User: The target is a DUF6455 domain-containing protein from Rhodobacterales.

Target sequence: MTTSLFETTIGAFEERMALRRKMLNVTGVTLPKRRIPKDVEDKIRDTIINCYECKSGETCASWLATAEDGVPPPAFCPNRDTILRLKADGYTQEPGA

Starting binder: SKIIKKFYRKLAKKFARELGFEFEEEEEDEEEEEEEVEEIIKAMGPKAKKLFRKIVKEFKKLL

The predicted pose of the binder on its target:
């Protein structure tokens, strides 16, 4: 019974965060480990909340299963604008993108 | 209670991973883990802390 309660709550959070991490990775967002500006930290927090509240988890998982590295974020993703903005601000794997 | 404290620890560590915080995932005594959990919660910021508390509240309702 305790394991089921953890899965219902923490497990649900974990499932959405795995999708979040993969979406950021596939779309090419890379963040430094230190000296992150406050507005970037807020964007990271936004991505966490957006994915937890997202109603398109099945669509997201299906899309990610076949996505190629470097593709732009899809229209259904609540983090699309945030991802695009982070990349425009230079938070990518390739400098100067 | 001990189950709620265990839930707090697990959830806080999950948030820390997502926020990119560095912490040691060691089996330490409960007091050292509690201090680590408190530091993680302090560092979350208001938006993430609100979600953290929401998930804790949901867990408590299921107990």
């Amino acid at each position: 019974m305790t394991t089921s309660l953890f899965e219902t709550t923490i497990g649900a959070f974990e499932e959405r965060m795995a999708l979040r991490r993969k979406m950021l990775n596939v779309t090419g967002v890379t963040l430094p480990k230190r000296r992150i500006p406050k507005d970037v930290e807020d964007k990271i927090r936004d991505t966490i909340i957006n994915c937890y509240e997202c109603k398109s988890g099945e669509t997201c998982a299906s899309w990610l299963a076949t996505a190629e590295d470097g593709v732009p974020p899809p229209a259904f993703c609540p983090n699309r604008d945030t991802i695009l903005r982070l990349k425009a601000d230079g938070y990518t794997q390739e400098p100067g993108a | 209670s001990k189950i709620i404290k265990k839930f707090y620890r697990k959830l806080a560590k999950k948030f820390a991973r997502e926020l990119g915080f560095e912490f040691e995932e060691e089996e330490e005594d409960e007091e050292e883990e509690e201090e680590e959990v408190e530091e993680i919660i302090k560092a979350m910021g208001p938006k993430a802390k609100k979600l953290f508390r929401k998930i804790v509240k949901e867990f408590k309702k299921l107990l």

All structures and binding outcomes here are computed predictions, not measurements.

Binder Lys14 touches target Ile10 and Phe13 and pairs with Glu14, while binder Glu18 pairs with target Arg20 and Arg21. True or false: lysine 14 to histidine plus glutamate 18 to aspartate favors binding.

Reply: False; predicted binding weakens, so the starting binder remains the template. His14 trades the salt bridge for a hydrogen bond. Asp18 keeps both arginines but loses target Phe13 and sits near the like-charged Glu14. Either replacement could be responsible.

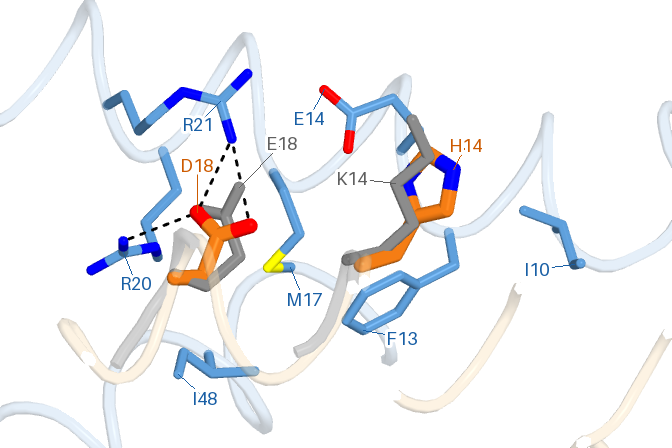
Lysine 14 to histidine and glutamate 18 to aspartate, old side chains gray and new orange, with target Glu14, Arg20 and Arg21 in blue. These views use one predicted model apiece and draw its polar contacts as dashes; a bond that most other predictions lack is treated as absent in the text.

User: Binder Glu39 makes no lasting contact, and Ala48 grazes target Ile49. What happens with glutamate 39 to lysine plus alanine 48 to methionine?

Reply: Predicted binding increases, and this mutant becomes the template. Met48 nestles against target Arg45, Ile48 and Ile49. Lys39 stays unengaged, so added hydrophobic packing is a plausible but unisolated cause.

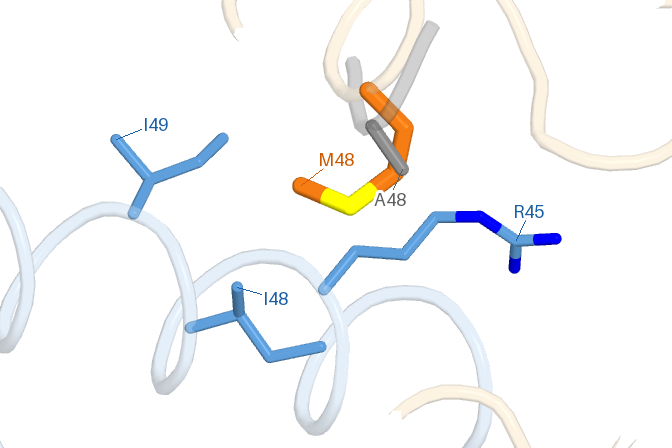
Alanine 48 to methionine, with target Arg45, Ile48 and Ile49.

User: Characterise methionine 48 to tryptophan, against those same three target residues.

Reply: Greatly impaired binding is predicted. Trp48 touches all three, but binder Met44 loses its backbone hydrogen bond to target Arg45. The rigid ring may fit poorly where a flexible chain adapts.

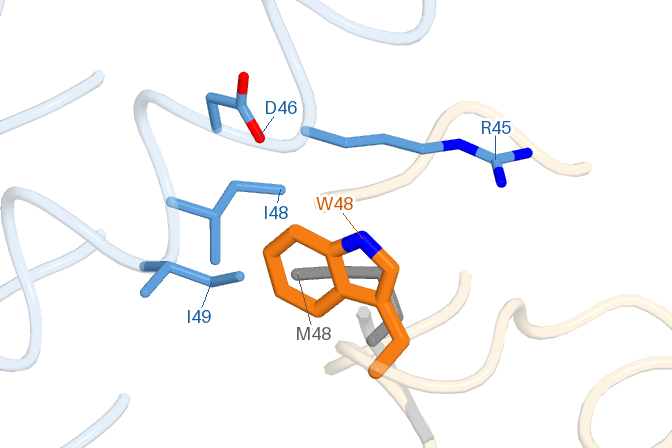
Methionine 48 to tryptophan, with target Arg45, Ile48 and Ile49.

User: Binder Leu63 only brushes target Leu5. After leucine 63 to histidine, how well does it bind?

Reply: Less well, the prediction suggests. His63 finds no stable partner, and neighboring Leu62 loses target Thr8, so a polar residue may loosen this end.

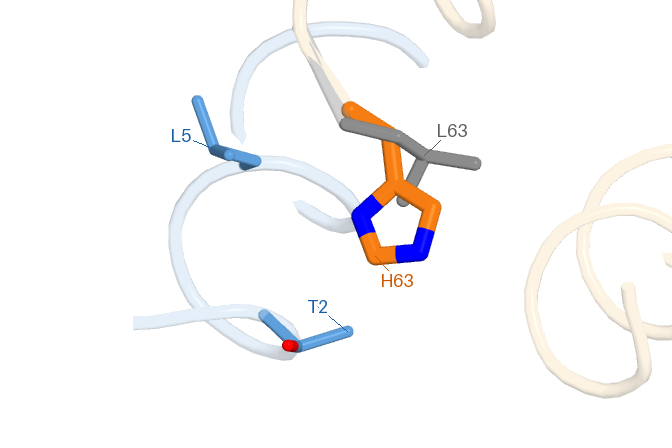
Leucine 63 to histidine, with target Thr2 and Leu5.

User: Binder Glu18 pairs with the target arginines, and Glu58 hydrogen-bonds to target Tyr52. Does glutamate 18 to aspartate plus glutamate 58 to phenylalanine leave less affinity?

Reply: No, predicted affinity is about the same, and the template stays. Asp18 keeps both salt bridges, perhaps explaining the tolerance, while Phe58 exchanges the hydrogen bond for contact with target Thr9.

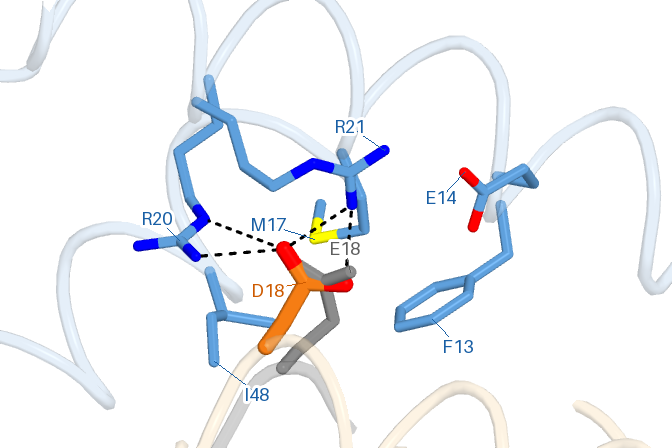
Glutamate 18 to aspartate, with target Arg20 and Arg21.

User: Binder Glu18 also lies against target Phe13, Met17 and Ile48. Is binding better or worse after glutamate 18 to arginine?

Reply: Far worse in the prediction, which yields no reliable bound arrangement. A positive charge facing target Arg20 and Arg21 probably turns attraction into repulsion.

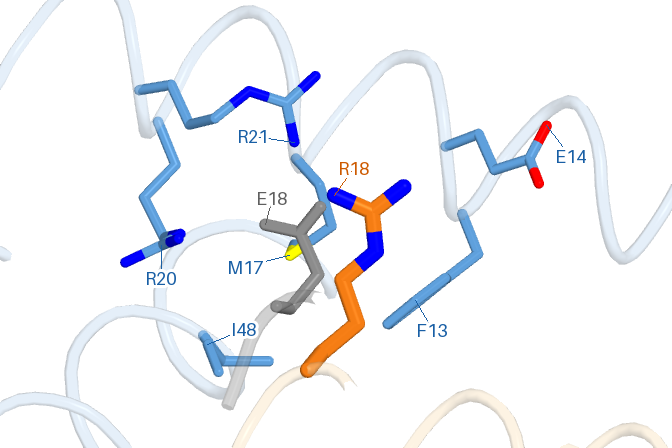
Glutamate 18 to arginine, with target Met17, Arg20 and Arg21.

User: Binder Gly20, in a loop, has no consistent target contact. True or false: glycine 20 to glutamine favors binding.

Reply: True, as modelled, and this becomes the template. Gln20 hydrogen-bonds to the backbone of target Pro32 and rests against Ile36, apparently extending the interface onto a target loop.

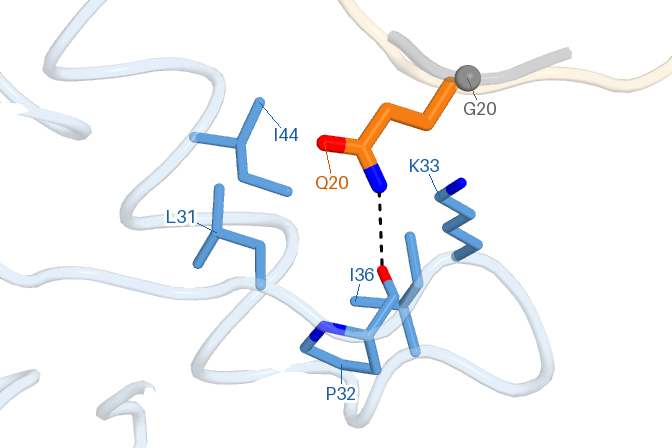
Glycine 20 to glutamine, with target Pro32 and Ile36.

User: Binder Lys14 pairs with target Glu14, and Leu19 touches target Ile48. What happens with lysine 14 to histidine plus leucine 19 to methionine?

Reply: Computed binding increases, and both enter the template. His14 hydrogen-bonds to target Glu14 while touching Ile10 and Phe13, and Met19 shifts to target Arg45. This mutant alone cannot separate their contributions.

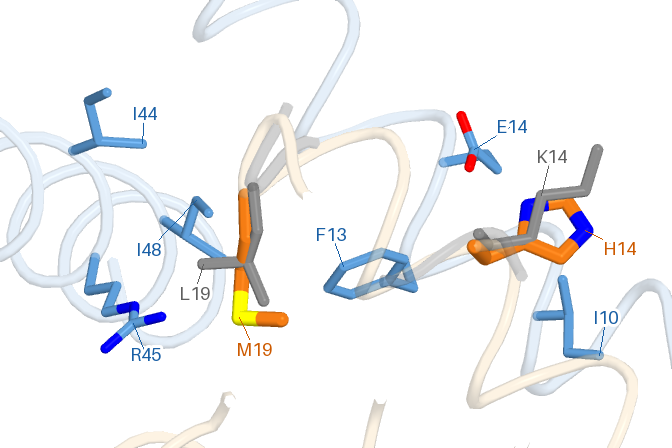
Lysine 14 to histidine and leucine 19 to methionine, with target Phe13, Glu14 and Arg45.

User: Characterise histidine 14 to lysine plus glutamate 18 to phenylalanine, replacing the partners of target Glu14 and the two arginines.

Reply: Impaired binding is expected. Lys14 regains its salt bridge but loses target Phe13. Phe18 covers target Phe13, Met17 and Ile48 but cannot pair with the arginines. Both losses may matter.

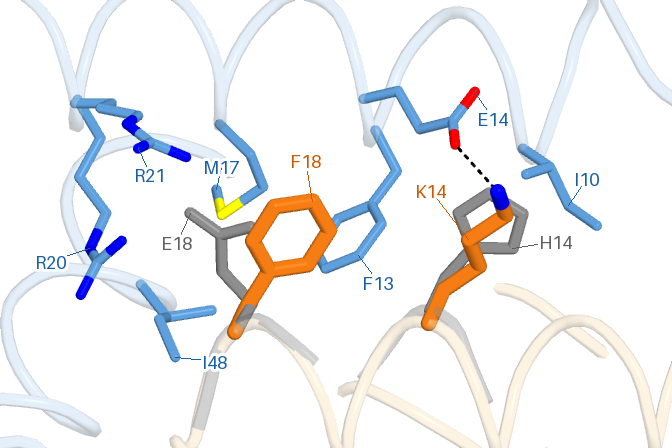
Histidine 14 to lysine and glutamate 18 to phenylalanine, with target Phe13, Arg20 and Arg21.

User: Binder His14 touches target Ile10, Phe13 and Glu14; Leu62 touches target Leu5 and Thr8. How is binding after histidine 14 to lysine plus leucine 62 to histidine?

Reply: Probably weaker, by the prediction. Lys14 misses target Phe13, His62 keeps only Leu5, and binder Glu58 and Phe59 lose target Tyr52 and Thr9 respectively. Packing seems to loosen along both contacting helices.

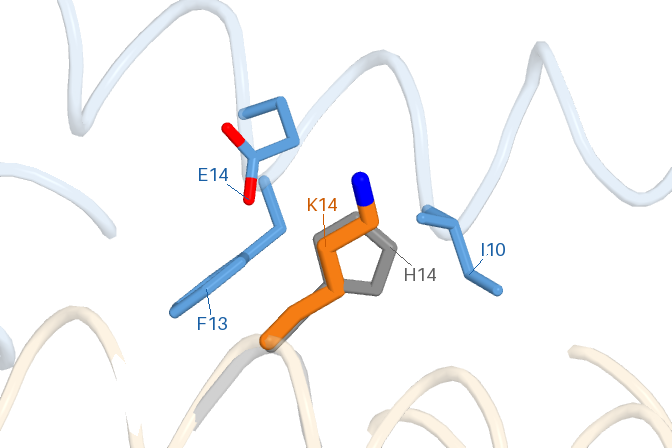
Histidine 14 to lysine, with target Ile10, Phe13 and Glu14.

User: Binder Glu18 holds the target arginines, and Leu51 lies against target Ile49 and Tyr52. Does glutamate 18 to valine plus leucine 51 to tyrosine leave less affinity?

Reply: Yes, far less is predicted, with no trustworthy complex to inspect. Valine cannot form salt bridges and tyrosine may crowd its site, but their shares are unknown.

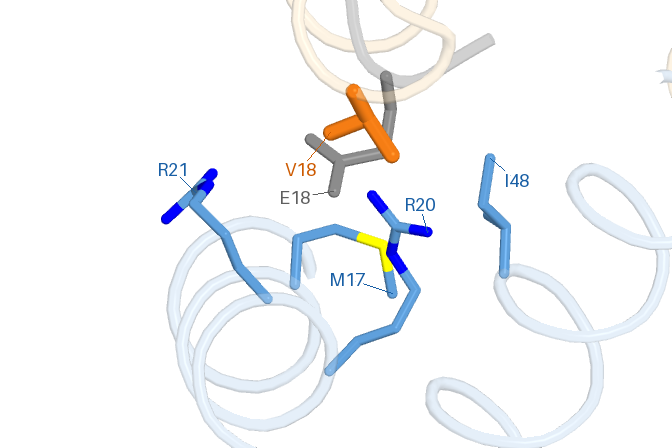
Glutamate 18 to valine, with target Arg20 and Arg21.

User: Binder Ile55 sits against target Phe13 and Tyr52. Better or worse after isoleucine 55 to glutamine?

Reply: Much worse, as modelled. Gln55 hydrogen-bonds to Tyr52 but gives up packing against both rings, and binder Leu11, Glu58 and Leu62 each lose a contact. A polar amide seems a poor match for this aromatic patch.

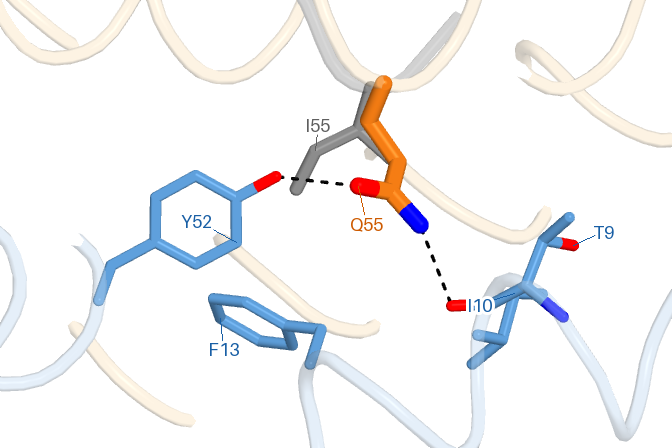
Isoleucine 55 to glutamine, with target Phe13 and Tyr52.

User: Binder Met19 touches target Arg45. True or false: methionine 19 to leucine favors binding.

Reply: False; predicted binding is essentially unaffected, and the template keeps Met19. Leu19 returns to target Ile48. This reversal suggests that His14 supplies most of the earlier joint gain.

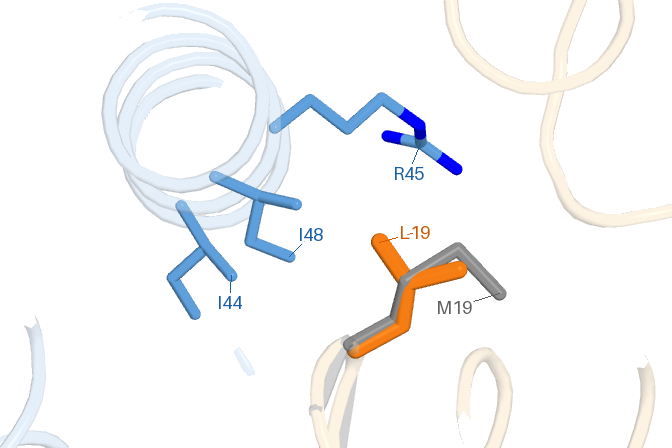
Methionine 19 to leucine, with target Arg45 and Ile48.

User: Binder Gln20 holds target Pro32 and Ile36; Met48 covers target Arg45, Ile48 and Ile49. What happens with glutamine 20 to methionine plus methionine 48 to glutamate?

Reply: Predicted binding decreases. Met20 keeps Ile36 but loses the backbone hydrogen bond. Glu48 gains a salt bridge to Arg45 but leaves both isoleucines. The new charge pair apparently cannot repay these losses.

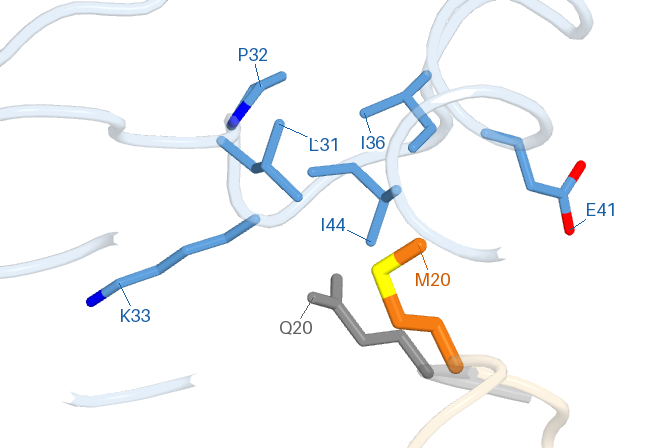
Glutamine 20 to methionine, with target Pro32 and Ile36.

User: In this template, binder Glu18 pairs with the target arginines but also sits near the negative Glu14. Characterise glutamate 18 to arginine here.

Reply: Severely impaired binding is predicted. Arg18 pairs with target Glu14 but forfeits both original salt bridges and approaches the positive Arg21. The arginines appear to dictate the preferred charge.

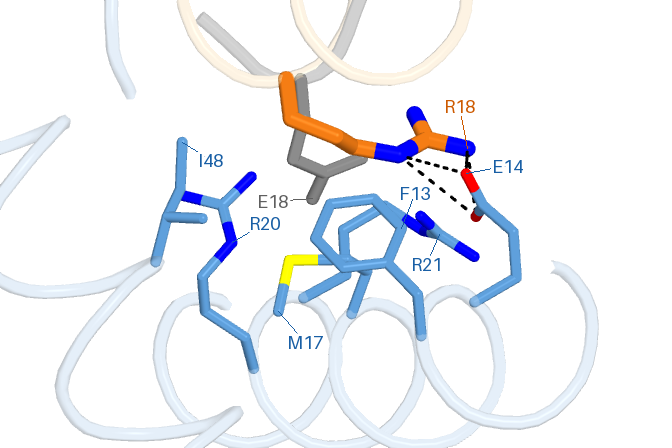
Glutamate 18 to arginine, with target Glu14, Arg20 and Arg21.

User: Binder His14 spans target Ile10, Phe13 and Glu14, and Met48 covers target Arg45, Ile48 and Ile49. How is binding after histidine 14 to alanine plus methionine 48 to serine?

Reply: It is expected to weaken. Ala14 keeps only Phe13, and Ser48 scarcely reaches Arg45 and Ile49. Both are probably too short to fill their sites.

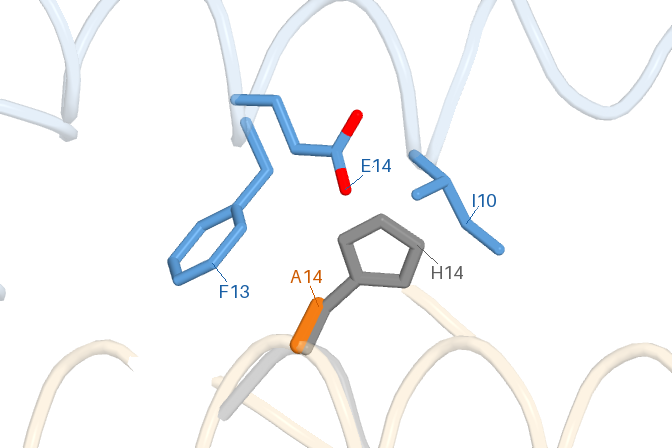
Histidine 14 to alanine, with target Ile10, Phe13 and Glu14.

User: Binder Glu58 hydrogen-bonds to target Tyr52. Does the glutamate 58 to valine mutant retain less affinity?

Reply: No, computed affinity is similar, and the template stays. Val58 merely skims target Thr9, so the hydrogen bond looks dispensable.

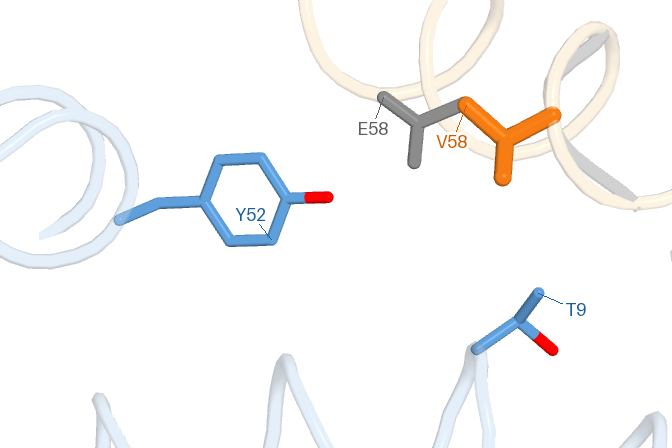
Glutamate 58 to valine, with target Thr9 and Tyr52.

User: Binder Glu18 pairs with the target arginines, and Met48 covers target Ile48 and Ile49. Better or worse after glutamate 18 to tyrosine plus methionine 48 to tryptophan?

Reply: Far worse, according to the prediction, and the binder's placement is uncertain. Tryptophan alone is already damaging in an earlier template, and losing the negative charge probably adds to that.

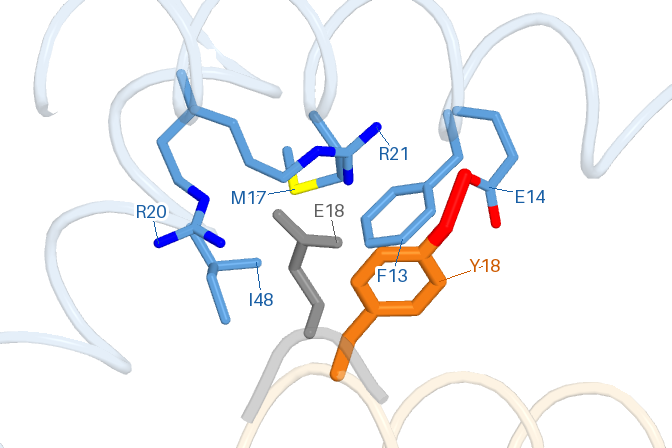
Glutamate 18 to tyrosine, with target Arg20 and Arg21.

User: Binder Met48 touches target Arg45, Ile48 and Ile49, and Leu62 meets target Leu5 and Thr8. True or false: methionine 48 to glutamine plus leucine 62 to histidine favors binding.

Reply: False; predicted binding falls sharply. Gln48 hydrogen-bonds to the Arg45 backbone but loses both isoleucines, while His62 loses Thr8. Making two nonpolar contacts polar likely costs more than one hydrogen bond returns.

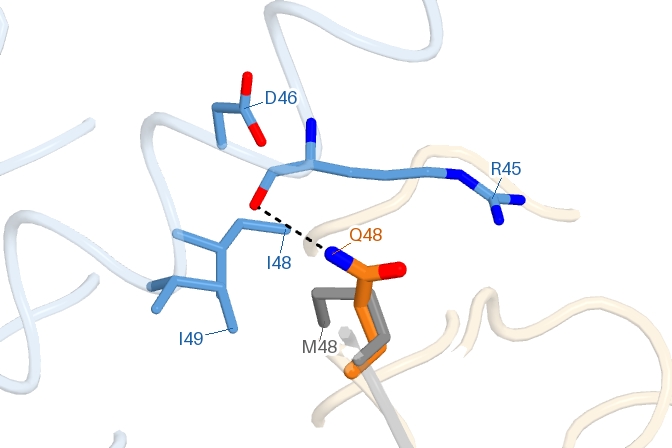
Methionine 48 to glutamine, with target Arg45, Ile48 and Ile49.

User: Which design is best overall?

Reply: The template carrying His14, Met19, Gln20, Lys39 and Met48. It has a confidently modelled interface and is predicted to bind far better than the start.

Final binder: SKIIKKFYRKLAKHFAREMQFEFEEEEEDEEEEEEEVEKIIKAMGPKMKKLFRKIVKEFKKLL

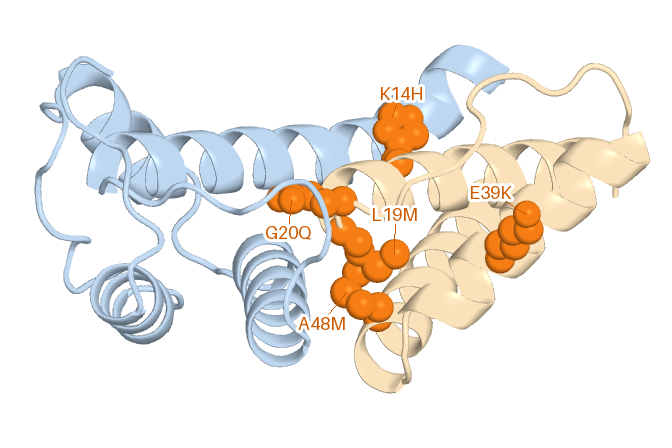
The whole final complex, target pale blue and binder pale orange, with side chains that differ from the start as orange spheres.

User: What does this target want from a binder?

Reply: The predictions favor a negative side chain at binder position 18, facing target Arg20 and Arg21. They favor flexible, nonpolar methionine at 48, against target Ile48 and Ile49, and hydrophobic isoleucine at 55, against target Phe13 and Tyr52. Histidine at 14 and glutamine at 20 each combine packing with a hydrogen bond.

Binder Phe7 and Phe59 cover the target helix around Phe6 and Thr9, though neither is varied, and the leucines at 62 and 63 seem worth keeping. Position 19 accepts leucine or methionine, and 58 accepts glutamate or valine.

The predictions argue most clearly against arginine at 18, tryptophan at 48 and glutamine at 55. Uncharged residues at 18 and small or polar ones at 48 also fare poorly, though these appear only alongside other replacements. Avoid giving up hydrophobic packing to gain a single hydrogen bond or salt bridge.